# Tuning a minibinder against a plant serine hydrolase domain

The target, a serine hydrolase domain-containing protein from Pentapetalae (possibly just one domain): MENQLQNKPRILCLHGFRTRAEILKKLVGKWPETVLGNLDLVFLDAPFPAQGKSDVEGLFDPPYYEWFQSNQDFTEYINFEECLAYIEDYMLKHGPFHGLLGFSQGAILAAALPGMQAQGVALTKFQDLMRRPRKPCSNSSRRFGVSLQEE

The starting design, an 89-residue minibinder: MSEWDKVLEQLEEASGGDSEEYPLDEAILAVSTEPDEEGKYLLIFANEDEDGGVIAHVFRLTEEKLEKILKAVEDLLARRMLVRERRLN

Structure prediction before any mutation:
């Protein structure tokens, strides 16, 4: 018997540019209930109000938030280190977190924050509920001609 | 046609038309912060499929490989400005 399956992994979820936690929750809410029921998903709003139009205007009501911006020349980022610090502080105060989940701008942050210290629980149950090839046949692992599967 | 379009055609022919493309800039990315009992971490890319369902690609990786991949993904996405791809200007 594996007691790790009794502890729901606590996952911090980071929304996209000029959206909000509720919108990401609706997107993730399309996932099978068997997966959702085995996760403790925490959706965090970004700390800065949107400073311009959102691509989801007309689809979802305001408010909209942003984690960071870049200038049009892509030479500078505004609030990037501030939003990282904000997220790290949240994780320390409200952890432990066992994983990160992000969409769009939130995915950049989820990739940038690896190694946040949280008391760990393996995500093996999550693995069982996801479609996973038993061997390479028609999935993204062959899309590049270079496999990113396990060693 | 780009060089990559030609490569993709060759891969599709080799697979007998059994290849699918899932754009990473539209994916939900998930990562575990702690290893399992074998020292492996999970990296997951989840996309919406054509039927409105979810397809997930799950990778079990050593910490070293996960860190290398996440660094490469972070650099690529940050430099390509996925947030800006929502355009108008």
């Amino acid at each position: 018997m594996e007691n790790q399956l009794q502890n729901k992994p606590r996952i911090l979820c980071l929304h996209g540019f000029r959206t909000r936690a509720e919108i990401l929750k609706k997107l993730v809410g399309k996932w099978p209930e068997t997966v959702l029921g085995n996760l403790d998903l925490v959706f965090l709003d970004a700390p800065f109000p949107a400073q311009g139009k959102s691509d989801v205007e007309g689809l979802f009501d305001p408010p909209y938030y942003e984690w960071f911006q870049s200038n049009q020349d892509f030479t500078e980022y505004i609030n990037f280190e501030e939003c990282l610090a904000y997220i790290e502080d949240y994780m320390l105060k409200h952890g432990p977190f066992h994983g990160l989940l992000g969409f769009s701008q939130g995915a950049i942050l989820a990739a940038a924050l690896p190694g946040m210290q949280a008391q760990g629980v393996a995500l093996t149950k999550f693995q069982d509920l996801m479609r996973r090839p038993r061997k390479p046949c028609s999935n993204s692992s062959r899309r590049f001609g270079v496999s990113l599967q396990e060693e | 046609m780009s060089e990559w379009d030609k490569v993709l055609e060759q891969l599709e022919e080799a697979s007998g038309g059994d290849s699918e493309e899932y754009p990473l800039d539209e994916a939900i990315l998930a990562v575990s912060t702690e290893p399992d009992e074998e020292g492996k971490y999970l990296l997951i890319f989840a996309n919406e499929d054509e039927d409105g369902g979810v397809i997930a690609h799950v990778f079990r990786l050593t910490e070293e490989k996960l860190e290398k991949i996440l660094k490469a993904v972070e650099d690529l996405l940050a430099r390509r400005m996925l947030v800006r791809e929502r355009r108008l200007n």

The site centred on the target's G99–F103 strand. The binder's first strand paired with it, forming backbone hydrogen bonds from L29 to target G102 and from V31 to target L100. Binder I28 rested against target L27, W31, L101 and F103, while L70, E74 and L77 on the binder's second helix lay along the target helix around I108–P114.

All structures and outcomes here are model predictions, untested by experiment.

## 1. M81E

The M81E variant was predicted to bind about as strongly as the starting design. On the binder's second helix, methionine had made no consistent contact. Glutamate hydrogen-bonded to target S104 and touched I108, but the binder shifted and its V31 lost side-chain contact with target L100. Gains and losses may have cancelled, and the mutation was not kept.

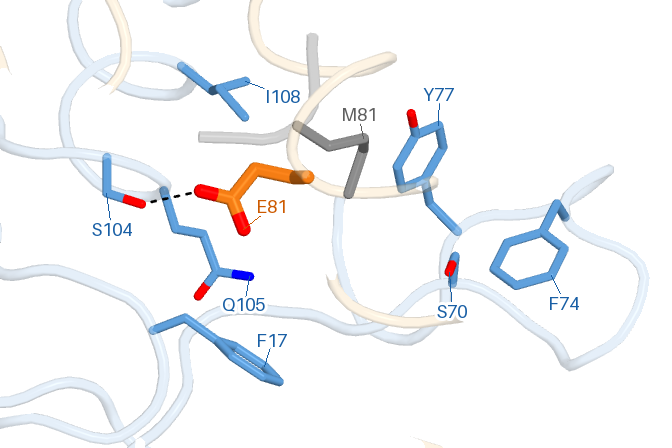
M81E near target F17, S104 and I108, with the old side chain gray, the new one orange and target residues blue. Only one of the repeated predictions is pictured each time, with dashes for its possible hydrogen bonds; the description keeps to bonds found in a majority of the models.

## 2. L11K

The prediction was that L11K would weaken binding. L11, in the binder's first helix, had no lasting contact with the target, yet the lysine variant could not be placed reliably. Interface contacts do not explain this; perhaps the leucine supported the binder's own fold. The starting design stayed.

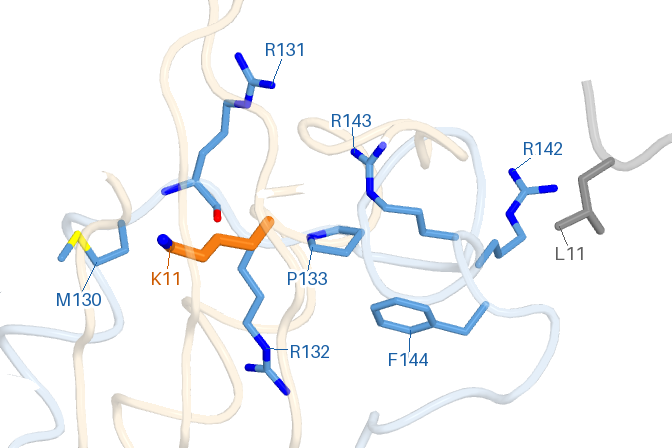
L11K laid onto the earlier design's pose, near target M130, R131 and R132.

## 3. A78M

A78M was expected to improve binding greatly. Alanine, on the second helix, had only grazed target I108. Methionine reached I108 and the aromatic residues F68, Y77 and F80, suggesting that its long, flexible, nonpolar side chain filled a hydrophobic pocket.

The binder also repositioned: its M81 met target F17, its R84 formed a salt bridge with target D55, and its E85 touched target Q69. This became the best design so far.

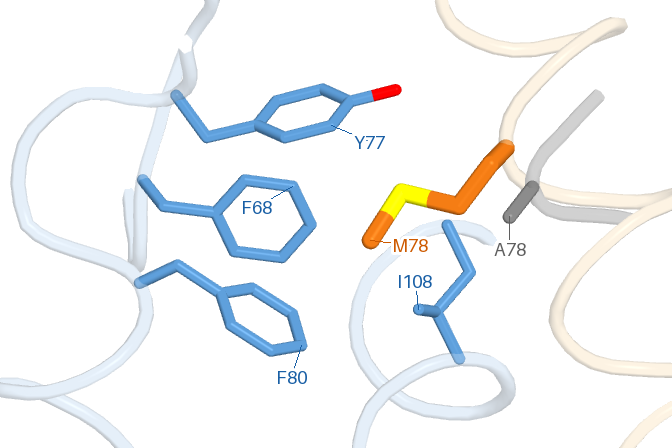
A78M beside target F68, Y77, F80 and I108.

## 4. T33I

With T33I added, binding was likely to be better. In the loop after the binder's first strand, threonine had hydrogen-bonded to the backbone of target H98 and G99 and touched G99, L100, F126 and M130. Isoleucine kept the backbone-to-backbone bond with H98 and settled against F97, H98, G99 and L100.

Both side chains branch near the backbone, but isoleucine is entirely nonpolar. Its fit here apparently outweighed the loss of threonine's hydroxyl. The best design so far now carried A78M and T33I.

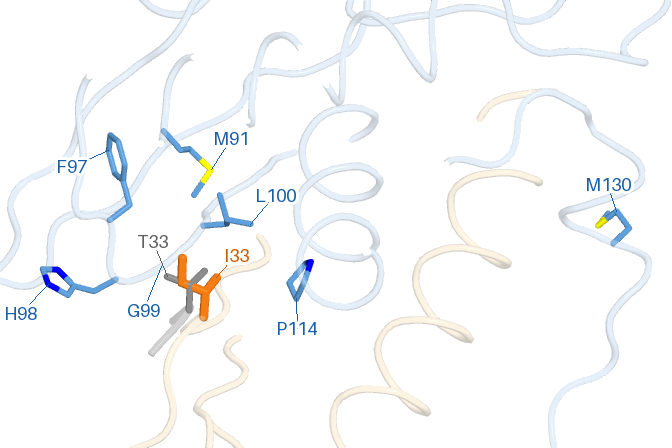
T33I beside target F97, H98, G99 and L100.

## 5. A27L

The A27L variant was computed to bind about as well as the best design so far. Alanine, just before the first strand, had brushed target G102 and F103. The leucine variant gained a hydrogen bond to target S104, but through its backbone, which needs no particular side chain. Meanwhile, binder A46 lost contact with target W31. The mutation was set aside.

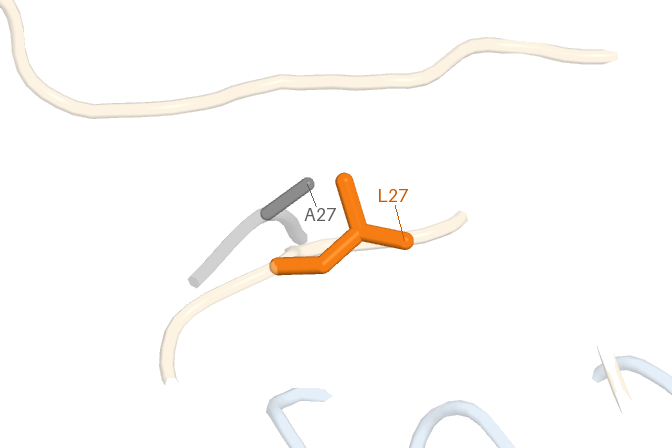
A27L, with no target residue close enough to be drawn.

## 6. I33Y

The forecast for I33Y was weaker binding. Tyrosine retained the backbone bond with target H98, reached P114 and F126, and hydrogen-bonded to the backbone of A110. However, it gave up isoleucine's packing against F97 and H98. Since threonine also lacked that packing, a compact nonpolar group probably suited this spot best. Isoleucine stayed.

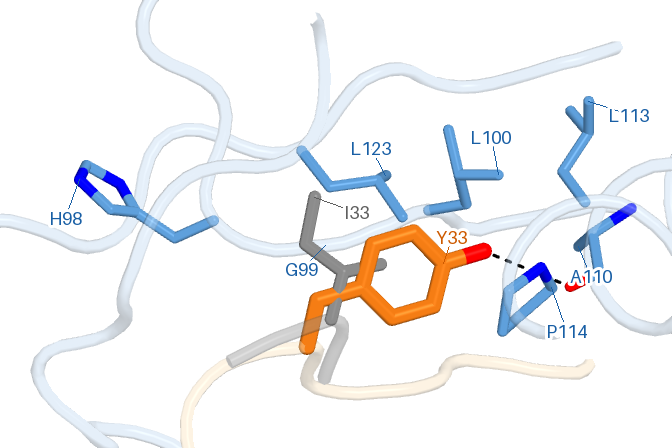
I33Y near target H98, L100, A110 and P114.

## 7. K71Q

K71Q was expected to leave binding much as it was. This lysine on the second helix had only skimmed target L129, and glutamine found no regular partner. The positive charge seemed to contribute little, and the mutation was not carried forward.

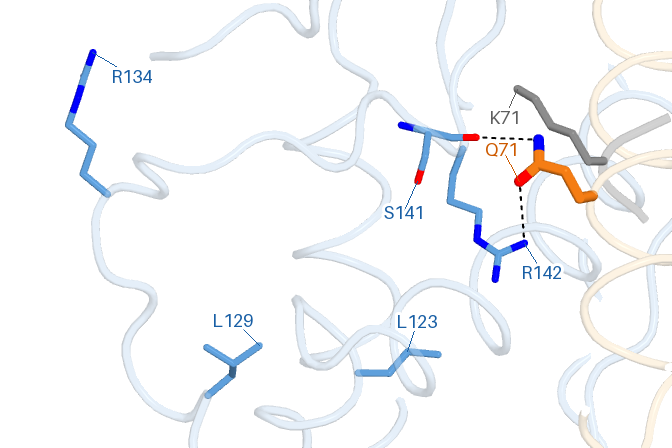
K71Q near target L123, L129 and R134.

## 8. M81R

If M81R was made, binding was likely to be far poorer. Since A78M, this methionine had rested against target F17 and I108. Arginine held neither, and as the binder moved, its M78 lost target F68 and its R84 lost the salt bridge with target D55.

A long, positively charged side chain probably suited this nonpolar patch poorly. Glutamate had been tolerated here, but in the starting design, where methionine had no packing to lose. M81 stayed.

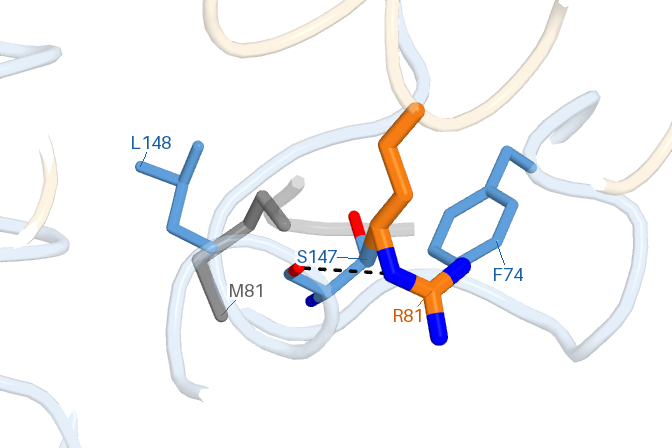
M81R near target F74, S147 and L148, with the old binder laid onto the new pose.

## 9. K71R

The K71R variant was predicted to bind about as strongly as the best design so far. Like glutamine, arginine lost lysine's faint touch on target L129 and made no stable contact of its own. Position 71 appeared to lie outside the working interface, and lysine remained.

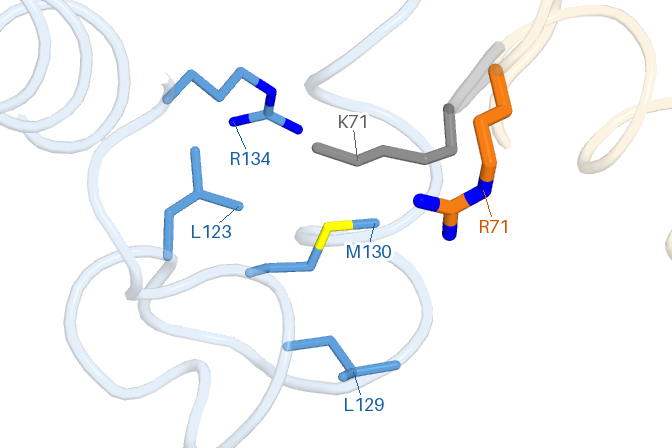
K71R near target L129, M130 and R134.

## 10. V31L

The prediction was that V31L would leave binding essentially unchanged. Valine's only contact had been its backbone hydrogen bond with target L100. Leucine preserved it and added packing against L100 and A110, while binder L29 traded target A110 for A107 and A111. Strand pairing probably mattered more than the extra bulk, and valine stayed.

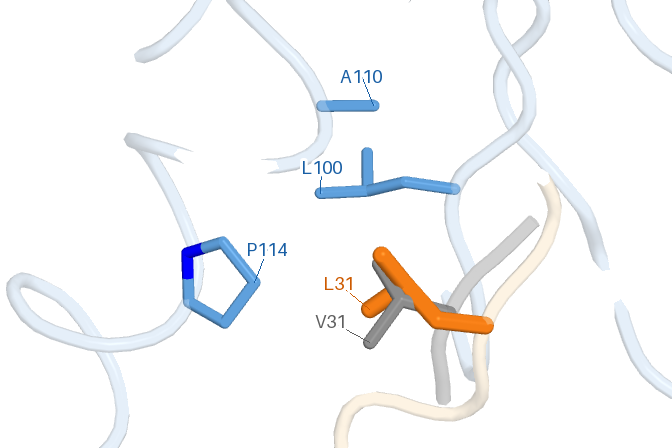
V31L beside target L100, A110 and P114.

## 11. L82F

L82F was expected to weaken binding. Leucine, on the second helix, had leaned on target F74. Phenylalanine also reached S70 and Y77, but binder M81 and E85 both lost target F17, and E85 lost Q69. The rigid ring may have gained its contacts by displacing its neighbours, so judging one residue alone can mislead. The mutation was dropped.

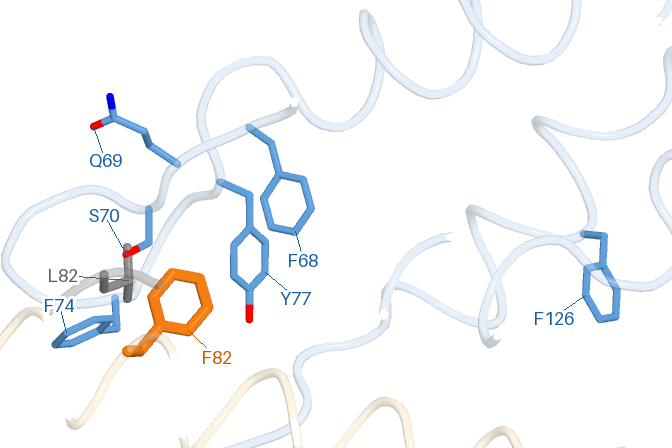
L82F beside target S70, F74 and Y77.

## 12. A46K

With A46K, binding was likely to be much poorer. Alanine, on the binder's second strand, had sat against target W31, and the lysine variant yielded no trustworthy pose. A long, charged side chain plausibly could not fit where a methyl group met the tryptophan. Alanine was retained.

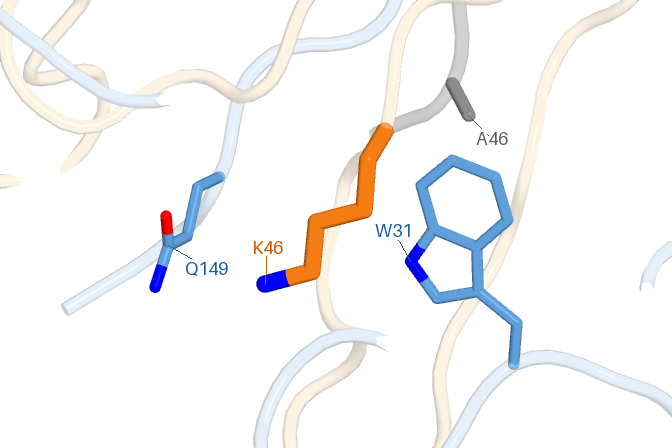
A46K near target W31 and Q149.

## 13. M78Q

The M78Q variant was computed to bind far less strongly than the best design so far. Glutamine kept target I108 but lost F68, Y77 and F80, and binder E85 came away from target Q69 and S70. Glutamine is close to methionine in length but ends in a polar amide. Taken with alanine's result, this suggested that the pocket needed both reach and nonpolar character. Methionine stayed.

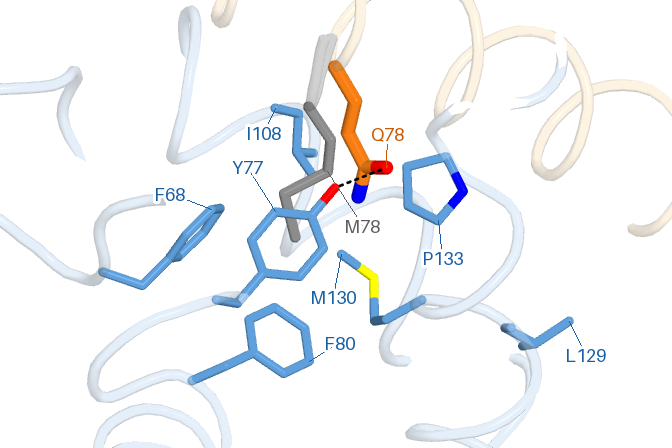
M78Q near target F68, Y77, F80 and I108.

## 14. E67Q

The forecast was that E67Q would make little difference to binding. On the second helix, glutamate had only glanced off target R134, while glutamine hydrogen-bonded to the backbone of target G115. Polar contacts compete with water, which may explain why the exchange brought no clear gain. It was not adopted.

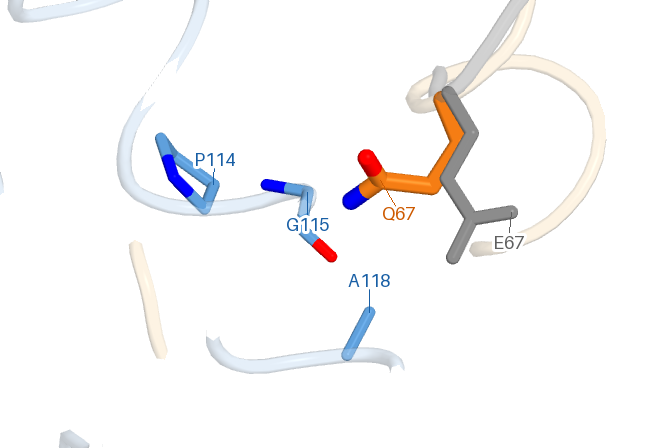
E67Q near target P114, G115 and A118.

## 15. V31I

V31I was expected to leave binding roughly as it was. Isoleucine maintained valine's backbone bond with target L100 and added side-chain contact with L100 and P114. Binder L29 moved from target A110 to A107 and A111, as it had with V31L. Any of these aliphatic residues seemed adequate, and valine remained.

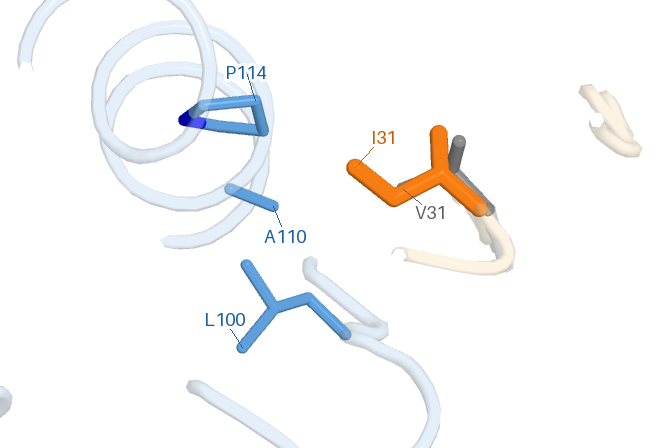
V31I beside target L100, A110 and P114.

## 16. E26Y

If E26Y was made, binding was likely to be far poorer. In the loop before the first strand, both glutamate and tyrosine made only marginal contact with target F103. The binder shifted, however, with its I33 losing target F97, its M78 losing F80 and its E85 losing packing against S70. The local contacts do not reveal why. Glutamate stayed.

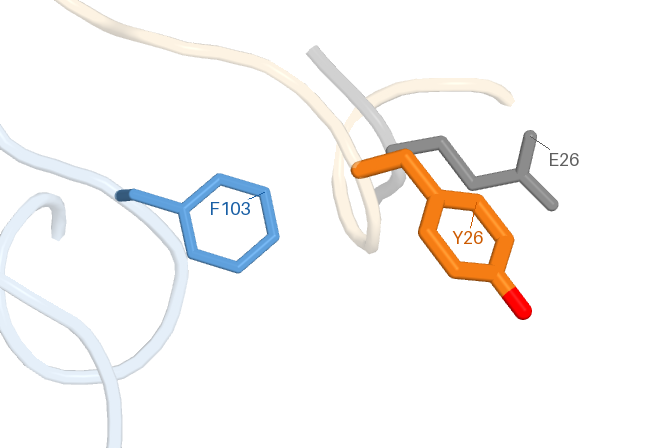
E26Y near target F103.

## What this target wants from a binder

The best design overall carried T33I and A78M and was predicted to bind far better than the start: MSEWDKVLEQLEEASGGDSEEYPLDEAILAVSIEPDEEGKYLLIFANEDEDGGVIAHVFRLTEEKLEKILKAVEDLLMRRMLVRERRLN

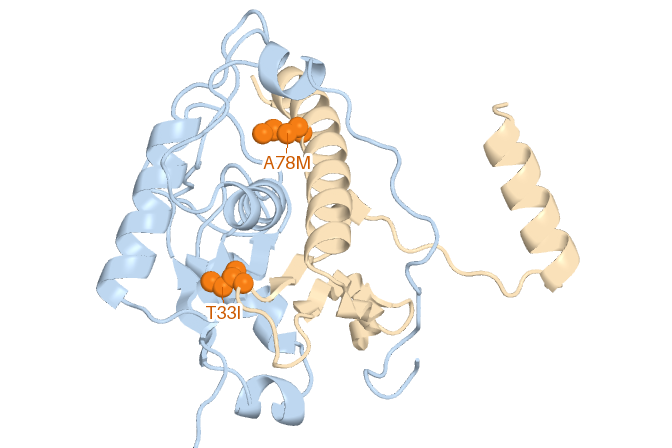
The final complex, with the target pale blue, the binder pale orange and the side chains at mutations T33I and A78M as orange spheres.

The predictions favor a binder strand that pairs through L29 and V31 with target G102 and L100, with valine, leucine or isoleucine all acceptable at 31. Beside it, they favor compact, nonpolar isoleucine at binder position 33 and small alanine at 46, facing target W31.

On the second helix, they favor a long nonpolar side chain at 78 for target F68, Y77, F80 and I108, methionine at 81 against target F17 and I108, and leucine at 82 against target F74. Binder I28, L70 and L77 supplied further packing, and R84 and R87 formed salt bridges with target D55, though these positions were never varied. Positions 27, 67 and 71 tolerated the substitutions tried.

The predictions argue against alanine or glutamine at 78, arginine at 81, lysine at 11 or 46, and aromatic rings at 26, 33 or 82. Extra contacts alone were a poor guide; the favored side chains matched their patch in size and chemistry while leaving the rest of the interface well seated.